User: What surface of the target does the binder cover?

Model: The target is a GNAT acetyltransferase domain-containing protein from Bacillales. The binder, a 91-residue miniprotein, covers an exposed strand edge, an arginine-bearing loop and the neighbouring helices. All structures and outcomes here are computed, not measured in a laboratory.

User: These are the sequences.

Target: MDYMIRLANEKDAEELSRLNQEFNGGERQPTTRIIESFNNNNELVTVAFLKDKLVGFACGQIYRSFCYSVAQGEITELYIEDHARRHGIASSLIDEYHLVPFCVISTFLLRTS

Starting binder: GELVITKKDGITTIEMDIESDEDQKRLLDAIREQARLQGVDPDGIDNPFDVIEALMHKAKKNGYNLRVMFNPKPAKNTLHVLLVITPIPIQ

Modelled complex:
């Protein structure tokens, strides 16, 4: 399956609005709020494309403390449209952050016994 | 590490320090059981993030949020994993 992963940017706001409503329900978030979020918070958002259509996204956070030598990571949203599921896209969305908490997760969680 | 599962006040937590392939398998089995309880059939899903995605999606429809937290411990060559399933507040 040919898919592409990258960090989200402002061009993705309309499609992210659609996918978020599919995932979370409720009222659709205005694209202006989504664009403002990209400029004003530390949330890391990655997006997945299948044949140039946005089919999934992940939201993550990084937490740093003087008490720890490496950052802690959190995944709060992970959504892939049904037709694109179970092709490794979820793992690729998380790996695309290219940050220590997330890049080591694949090593620990994707090994088979 | 020790797998710890707690269920209290509608909140489910699953927590483990992953030190080995056996630990990883035990954690994955626990996540699969939570997915089954939420109404997902986890059989045939081998990728743990596909199970997490399915669980997160179905839990949301059932009125629950899932958060997954990772804390690498490089001095011990371990990964601490905490999953928290909480009810979504009524708006």
């Amino acid at each position: 399956m040919d898919y592409m992963i990258r960090l989200a940017n402002e061009k993705d706001a309309e499609e992210l609005s659609r996918l978020n409503q599919e995932f979370n329900g409720g009222e659709r978030q205005p694209t202006t709020r989504i664009i403002e979020s990209f400029n004003n918070n530390n949330e890391l958002v990655t997006v997945a494309f299948l044949k140039d259509k946005l089919v999934g996204f992940a939201c993550g956070q990084i937490y740093r403390s003087f008490c720890y030598s490496v950052a802690q990571g959190e995944i709060t949203e992970l959504y892939i449209e049904d037709h694109a599921r179970r092709h490794g896209i979820a793992s690729s969305l998380i790996d695309e952050y290219h940050l220590v908490p997330f890049c080591v997760i694949s090593t620990f969680l994707l090994r088979t016994s | 590490g020790e797998l710890v599962i707690t269920k209290k006040d509608g909140i489910t937590t699953i927590e483990m320090d992953i030190e080995s392939d056996e630990d990883q398998k035990r954690l994955l089995d626990a996540i699969r059981e939570q997915a089954r309880l939420q109404g997902v059939d986890p059989d045939g899903i081998d990728n743990p993030f596909d199970v997490i995605e399915a669980l997160m999606h179905k839990a949301k429809k059932n009125g629950y949020n899932l958060r997954v937290m990772f804390n690498p411990k490089p001095a011990k060559n371990t990964l601490h994993v905490l999953l928290v399933i909480t009810p979504i507040p009524i708006q």

Each mutant is built on the best design so far, the incumbent. Does the binder gain or lose affinity with F70E and N71L?

Model: It loses predicted affinity, so the start stays. Both positions lie in the binder's third strand. E70 keeps the backbone hydrogen bond to target G73 and packing on I105, but loses I75 and L109, and the pose shifts. L71 still touches target Q72. A charge probably suits this hydrophobic patch poorly, though neither mutation is isolated.

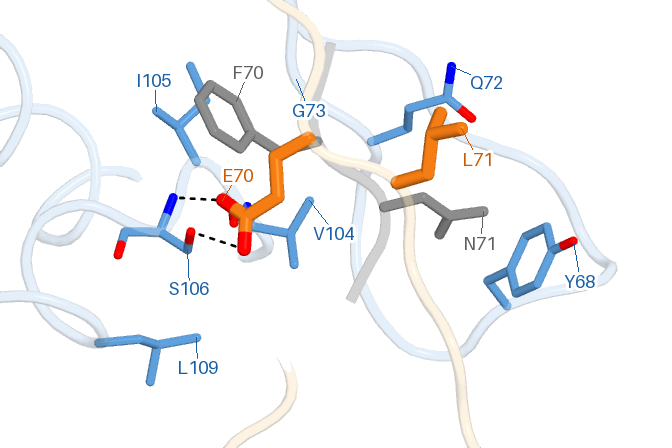
F70E and N71L near target Q72, G73 and I105, with old side chains gray, new ones orange and target residues blue. The close-ups each come from a single predicted structure, whose polar contacts are dashed; the text counts only contacts that most of the models share.

User: How would Q24K, in the first helix, change engagement?

Model: It greatly strengthens predicted engagement and becomes the incumbent. Glutamine hydrogen-bonds to the backbone of target F108 and L109; lysine bonds to the R111 backbone instead, still packing on L109. Its positive charge may suit carbonyls at that helix's end, but the contacts hardly explain so large a gain.

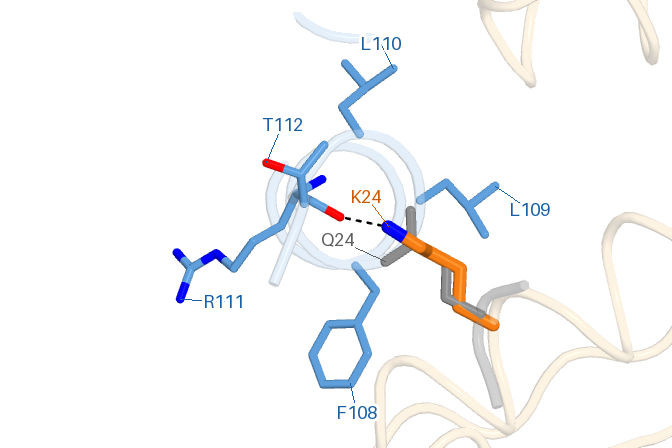
Q24K beside target F108, L109 and R111.

User: Is binding worse or better with L28R, F49Y, P72S and L79I?

Model: Worse, by prediction, so they are dropped. R28 hydrogen-bonds to target T112 and S72 to G73, but the pose shifts. Y49 loses target I105, S106 and L110, while I79 loses V104 and I105. The new polar bonds apparently cannot replace that packing.

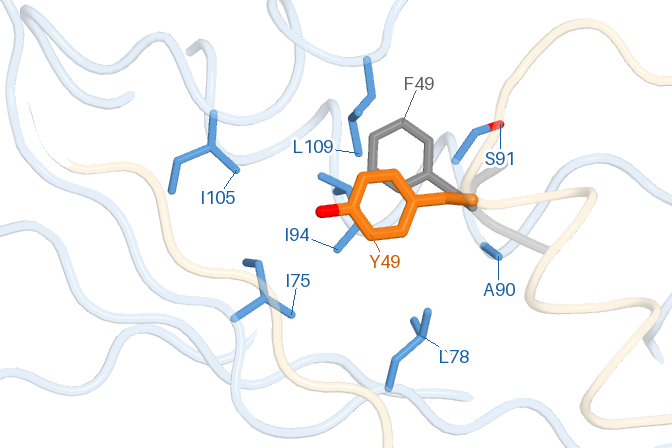
F49Y among target A90, S91, I94 and L109.

User: Claim: the mutant with N47D, A54E, M69R and N71I binds about as well as the incumbent. True or false?

Model: False; it is predicted to bind better, and all four carry forward. E54 replaces an uninvolved alanine and forms a salt bridge with target R86. R69 adds one with target E74, where methionine only packed. D47 keeps the hydrogen bond to target S91, and I71 settles against Q72. Charge pairing plausibly helps, but the credit cannot be divided.

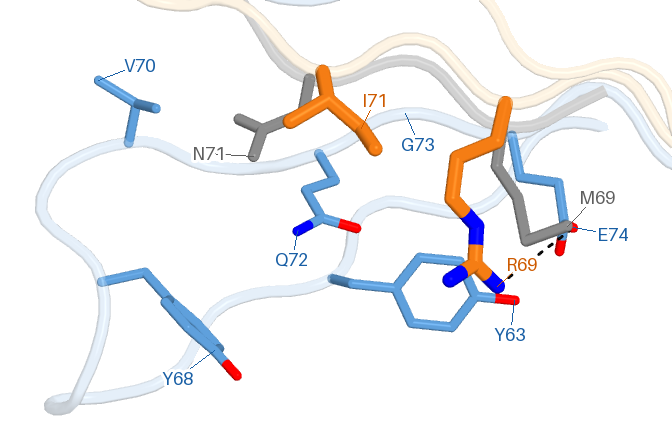
M69R and N71I near target Y63, Q72 and E74.

User: Do I18V and I71V gain or lose affinity?

Model: Neither, in the model, so the incumbent stays. The shorter V18 nearly lets go of target F108, while V71 still reaches Q72. Both trims seem tolerated.

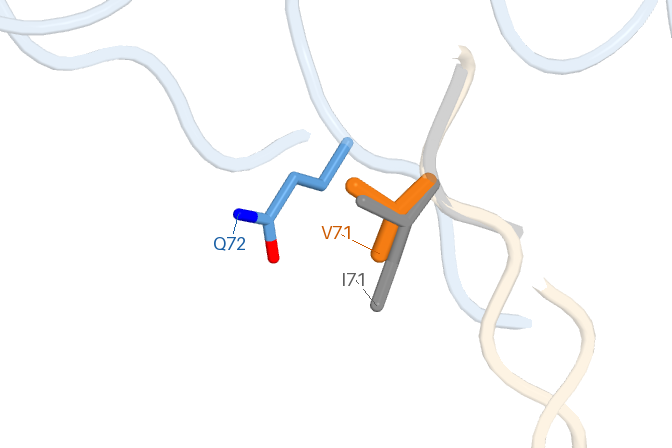
I71V beside target Q72.

User: What does D50H, in the second helix, do to engagement?

Model: It weakens predicted engagement sharply and is rejected. Aspartate packs on target R86 and hydrogen-bonds to the backbone of H87, G88 and A90; histidine only grazes this loop. A small carboxylate probably fits the backbone NH groups at the start of the target's helix as a bulkier ring cannot.

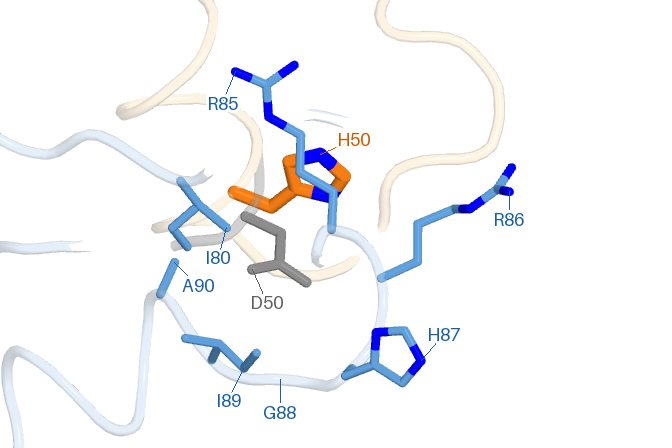
D50H at target R86, H87, G88 and A90.

User: Worse or better with H57F and P74F?

Model: Neither; predicted binding is about unchanged, and neither is kept. F57 adds target F23 to histidine's contacts with Y79 and R85. F74, in a loop, adds target Y68 to V70. Losses elsewhere may offset these additions.

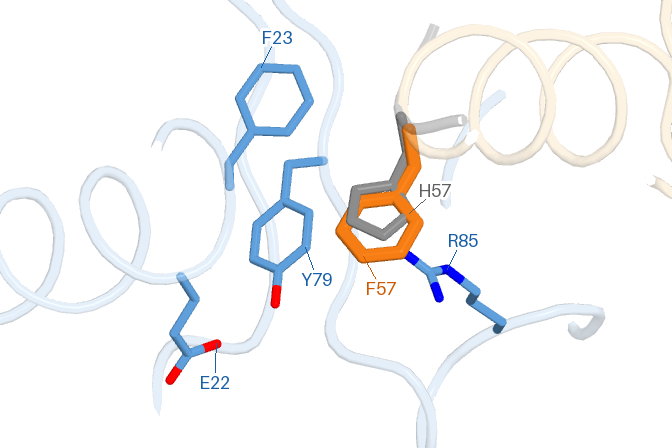
H57F near target F23, Y79 and R85.

User: Claim: F49K with R69V matches the incumbent. True or false?

Model: False; it is predicted to bind far worse and is discarded. K49 gains a salt bridge with target D95 but gives up A90, I105 and L110. V69 loses the bridge to target E74. Either loss could be responsible.

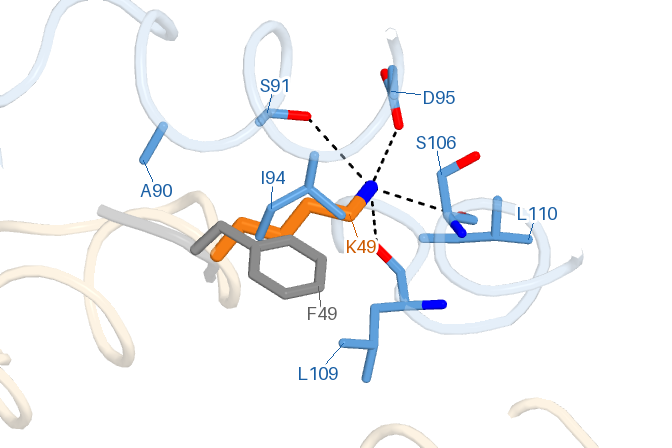
F49K near target S91, I94 and D95.

User: Is affinity gained or lost with K60G, R67E, R69K and F70L?

Model: Predicted affinity falls steeply, and the incumbent stands. No reliable pose emerges, so the new contacts are unknown. Glycine cannot reproduce K60's salt bridge with target E77, and E67 could repel target E74, formerly R67's partner. K69 keeps its charge, while L70 removes a ring that packed on target I105.

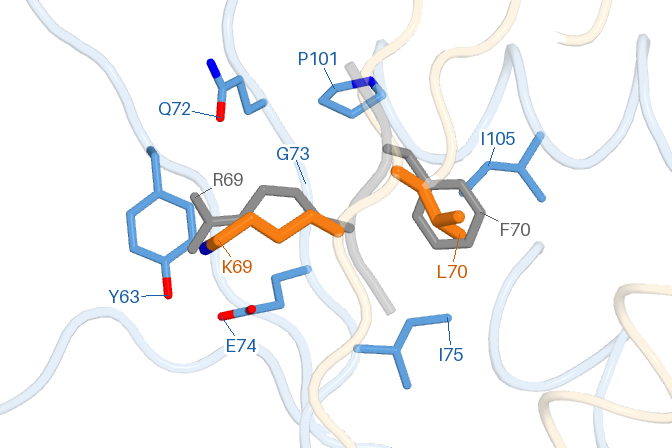
F70L and R69K, laid onto the earlier design's pose, near target G73, E74 and I105.

User: How would K24E and E53R change engagement?

Model: They greatly weaken it in the model and are dropped. E24 still hydrogen-bonds, now to target T107 and F108. R53 loses glutamate's salt bridge with target R85 and its bond to the I80 backbone, and the pose shifts. Its positive charge beside R85 is a likely culprit, though both charges flip together.

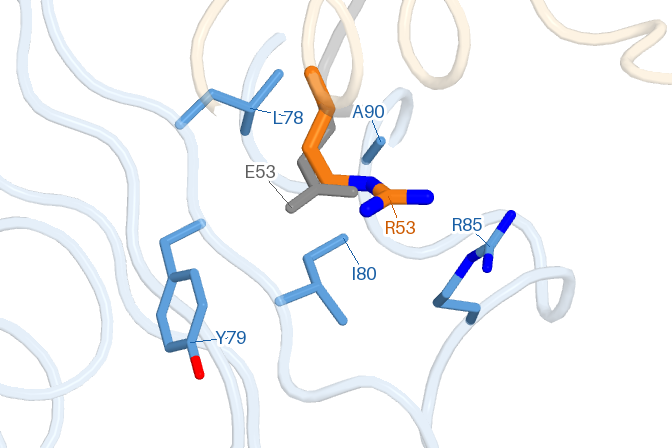
E53R near target L78, I80 and R85.

User: Is binding worse or better with G44T and I52P?

Model: Far worse, by prediction, with no dependable pose; neither is kept. The original residues only brush target R86 and L78, so lost contacts explain little. Proline may disrupt the binder's second helix, or threonine may strain the preceding loop.

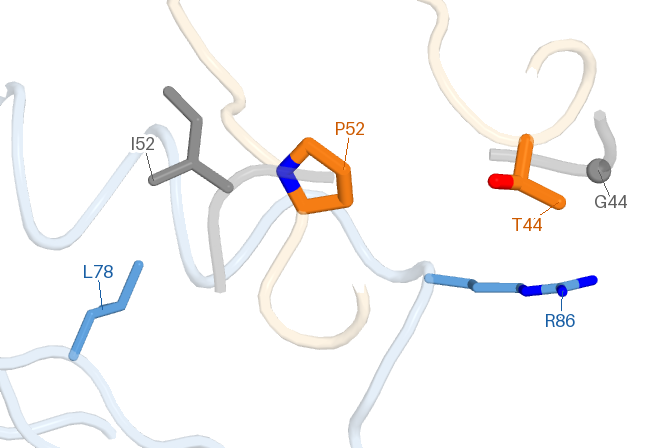
G44T and I52P near target L78 and R86.

User: Claim: I45M binds about as well as the incumbent.

Model: True, as predicted, so isoleucine stays. Either side chain packs from the binder's loop onto target R86.

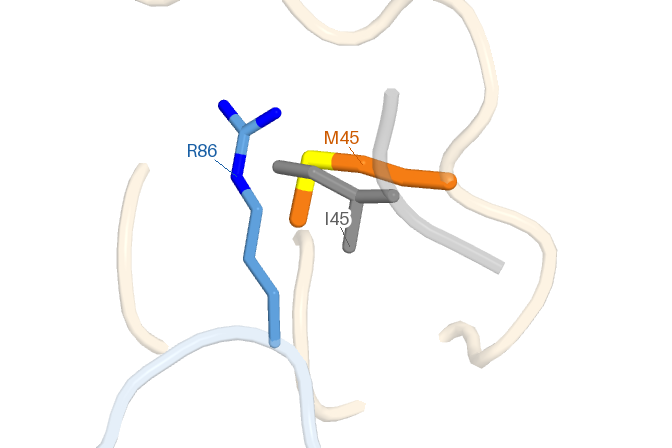
I45M beside target R86.

User: Does K60R gain or lose affinity?

Model: Neither is predicted, and lysine stays. Arginine preserves the packing on target F23, the hydrogen bond to N24 and the salt bridge with E77, so either positive residue seems to serve.

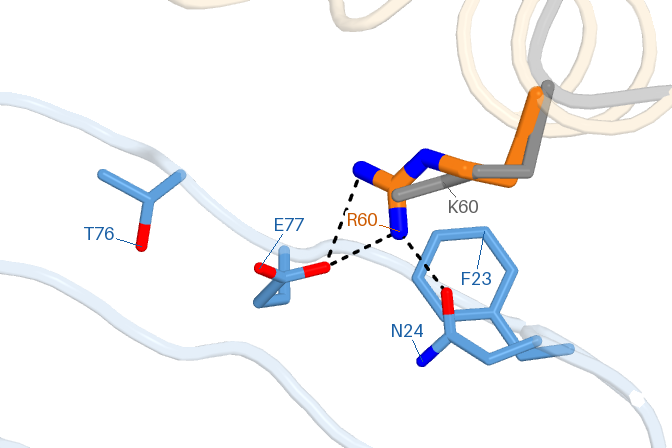
K60R near target F23, N24 and E77.

User: How would L28F with H57F change engagement?

Model: They strengthen predicted engagement, giving a new incumbent. Leucine 28 has no steady contact, whereas F28 packs on target F108, as binder L27 now does too. F57 again reaches target F23. Since H57F with P74F changes little, F28 is the likelier contributor, but it is never tested alone.

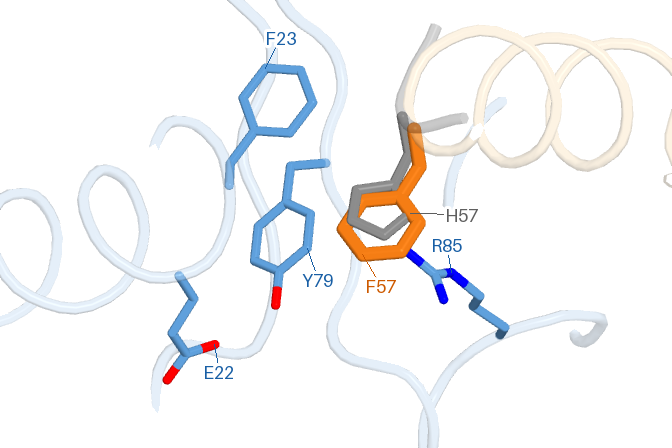
H57F among target F23, Y79 and R85.

User: Worse or better with I71L?

Model: Neither, in the model, so isoleucine stays. Leucine packs on target Q72 just as isoleucine and valine do. This tolerance hints that F70E drives the first mutant's loss.

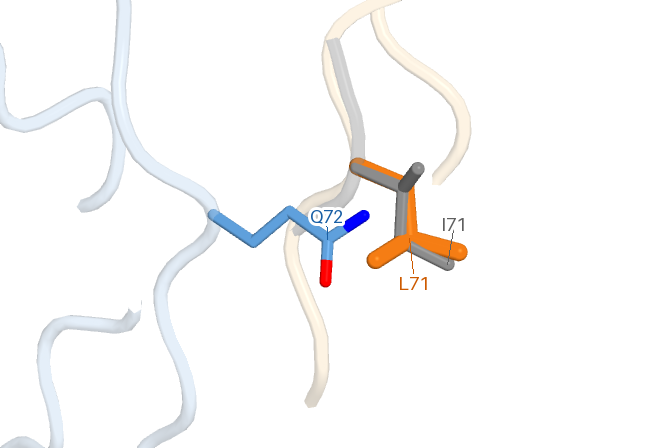
I71L beside target Q72.

User: Claim: L27A with P72E binds about as well as the incumbent.

Model: False; predicted binding is worse, and both are dropped. A27 scarcely reaches target F108, where leucine packed. E72 gains a backbone hydrogen bond to target A71 but loses proline's packing on V70 and Q72. Reduced packing at either site may be the cause.

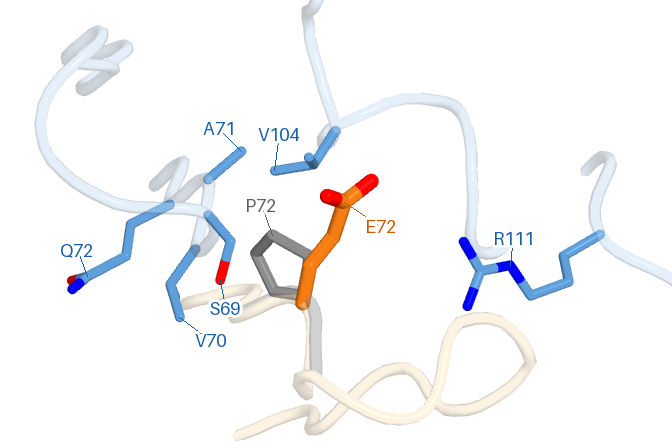
P72E near target V70, A71, Q72 and V104.

User: Which design is best overall?

Model: The one carrying Q24K, L28F, N47D, A54E, H57F, M69R and N71I. It is predicted to bind far better than the start, with a confidently modelled interface.

Final binder: GELVITKKDGITTIEMDIESDEDKKRLFDAIREQARLQGVDPDGIDDPFDVIEELMFKAKKNGYNLRVRFIPKPAKNTLHVLLVITPIPIQ

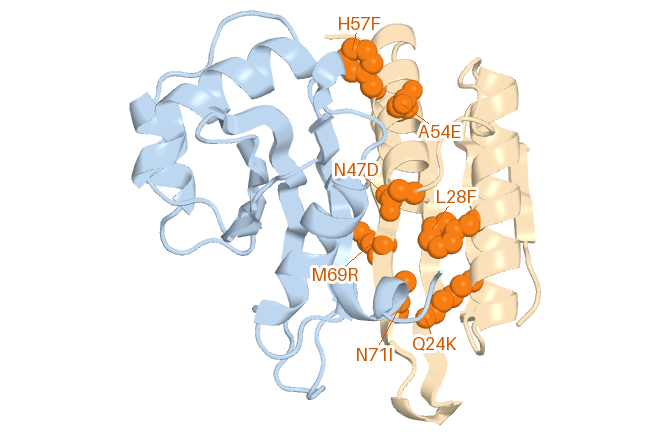
The final complex, with the target pale blue, the binder pale orange and side chains that differ from the start as orange spheres.

User: What does this target want from a binder?

Model: The predictions favor acidic binder residues along the target's R85 to S91 stretch, especially D50 against its backbone, with D47, E53 and E54 alongside. They favor positive residues at binder 60, 67 and 69, facing target E77 and E74, and lysine at 24 near the backbone of target F108.

Hydrophobic binder residues L27, F28, F49, F70, P72 and L79 cover the target's V104 to L109 helix, while F57 meets target F23. Binder V68 and F70 pair through their backbones with the target's strand edge. Binder positions 45 and 71 tolerate the aliphatic swaps tried.

The predictions argue against histidine at 50 and, less certainly because those mutations come in groups, against polar replacements at 49, 70 or 72, like charges facing target R85 or E74, and proline within the binder's second helix.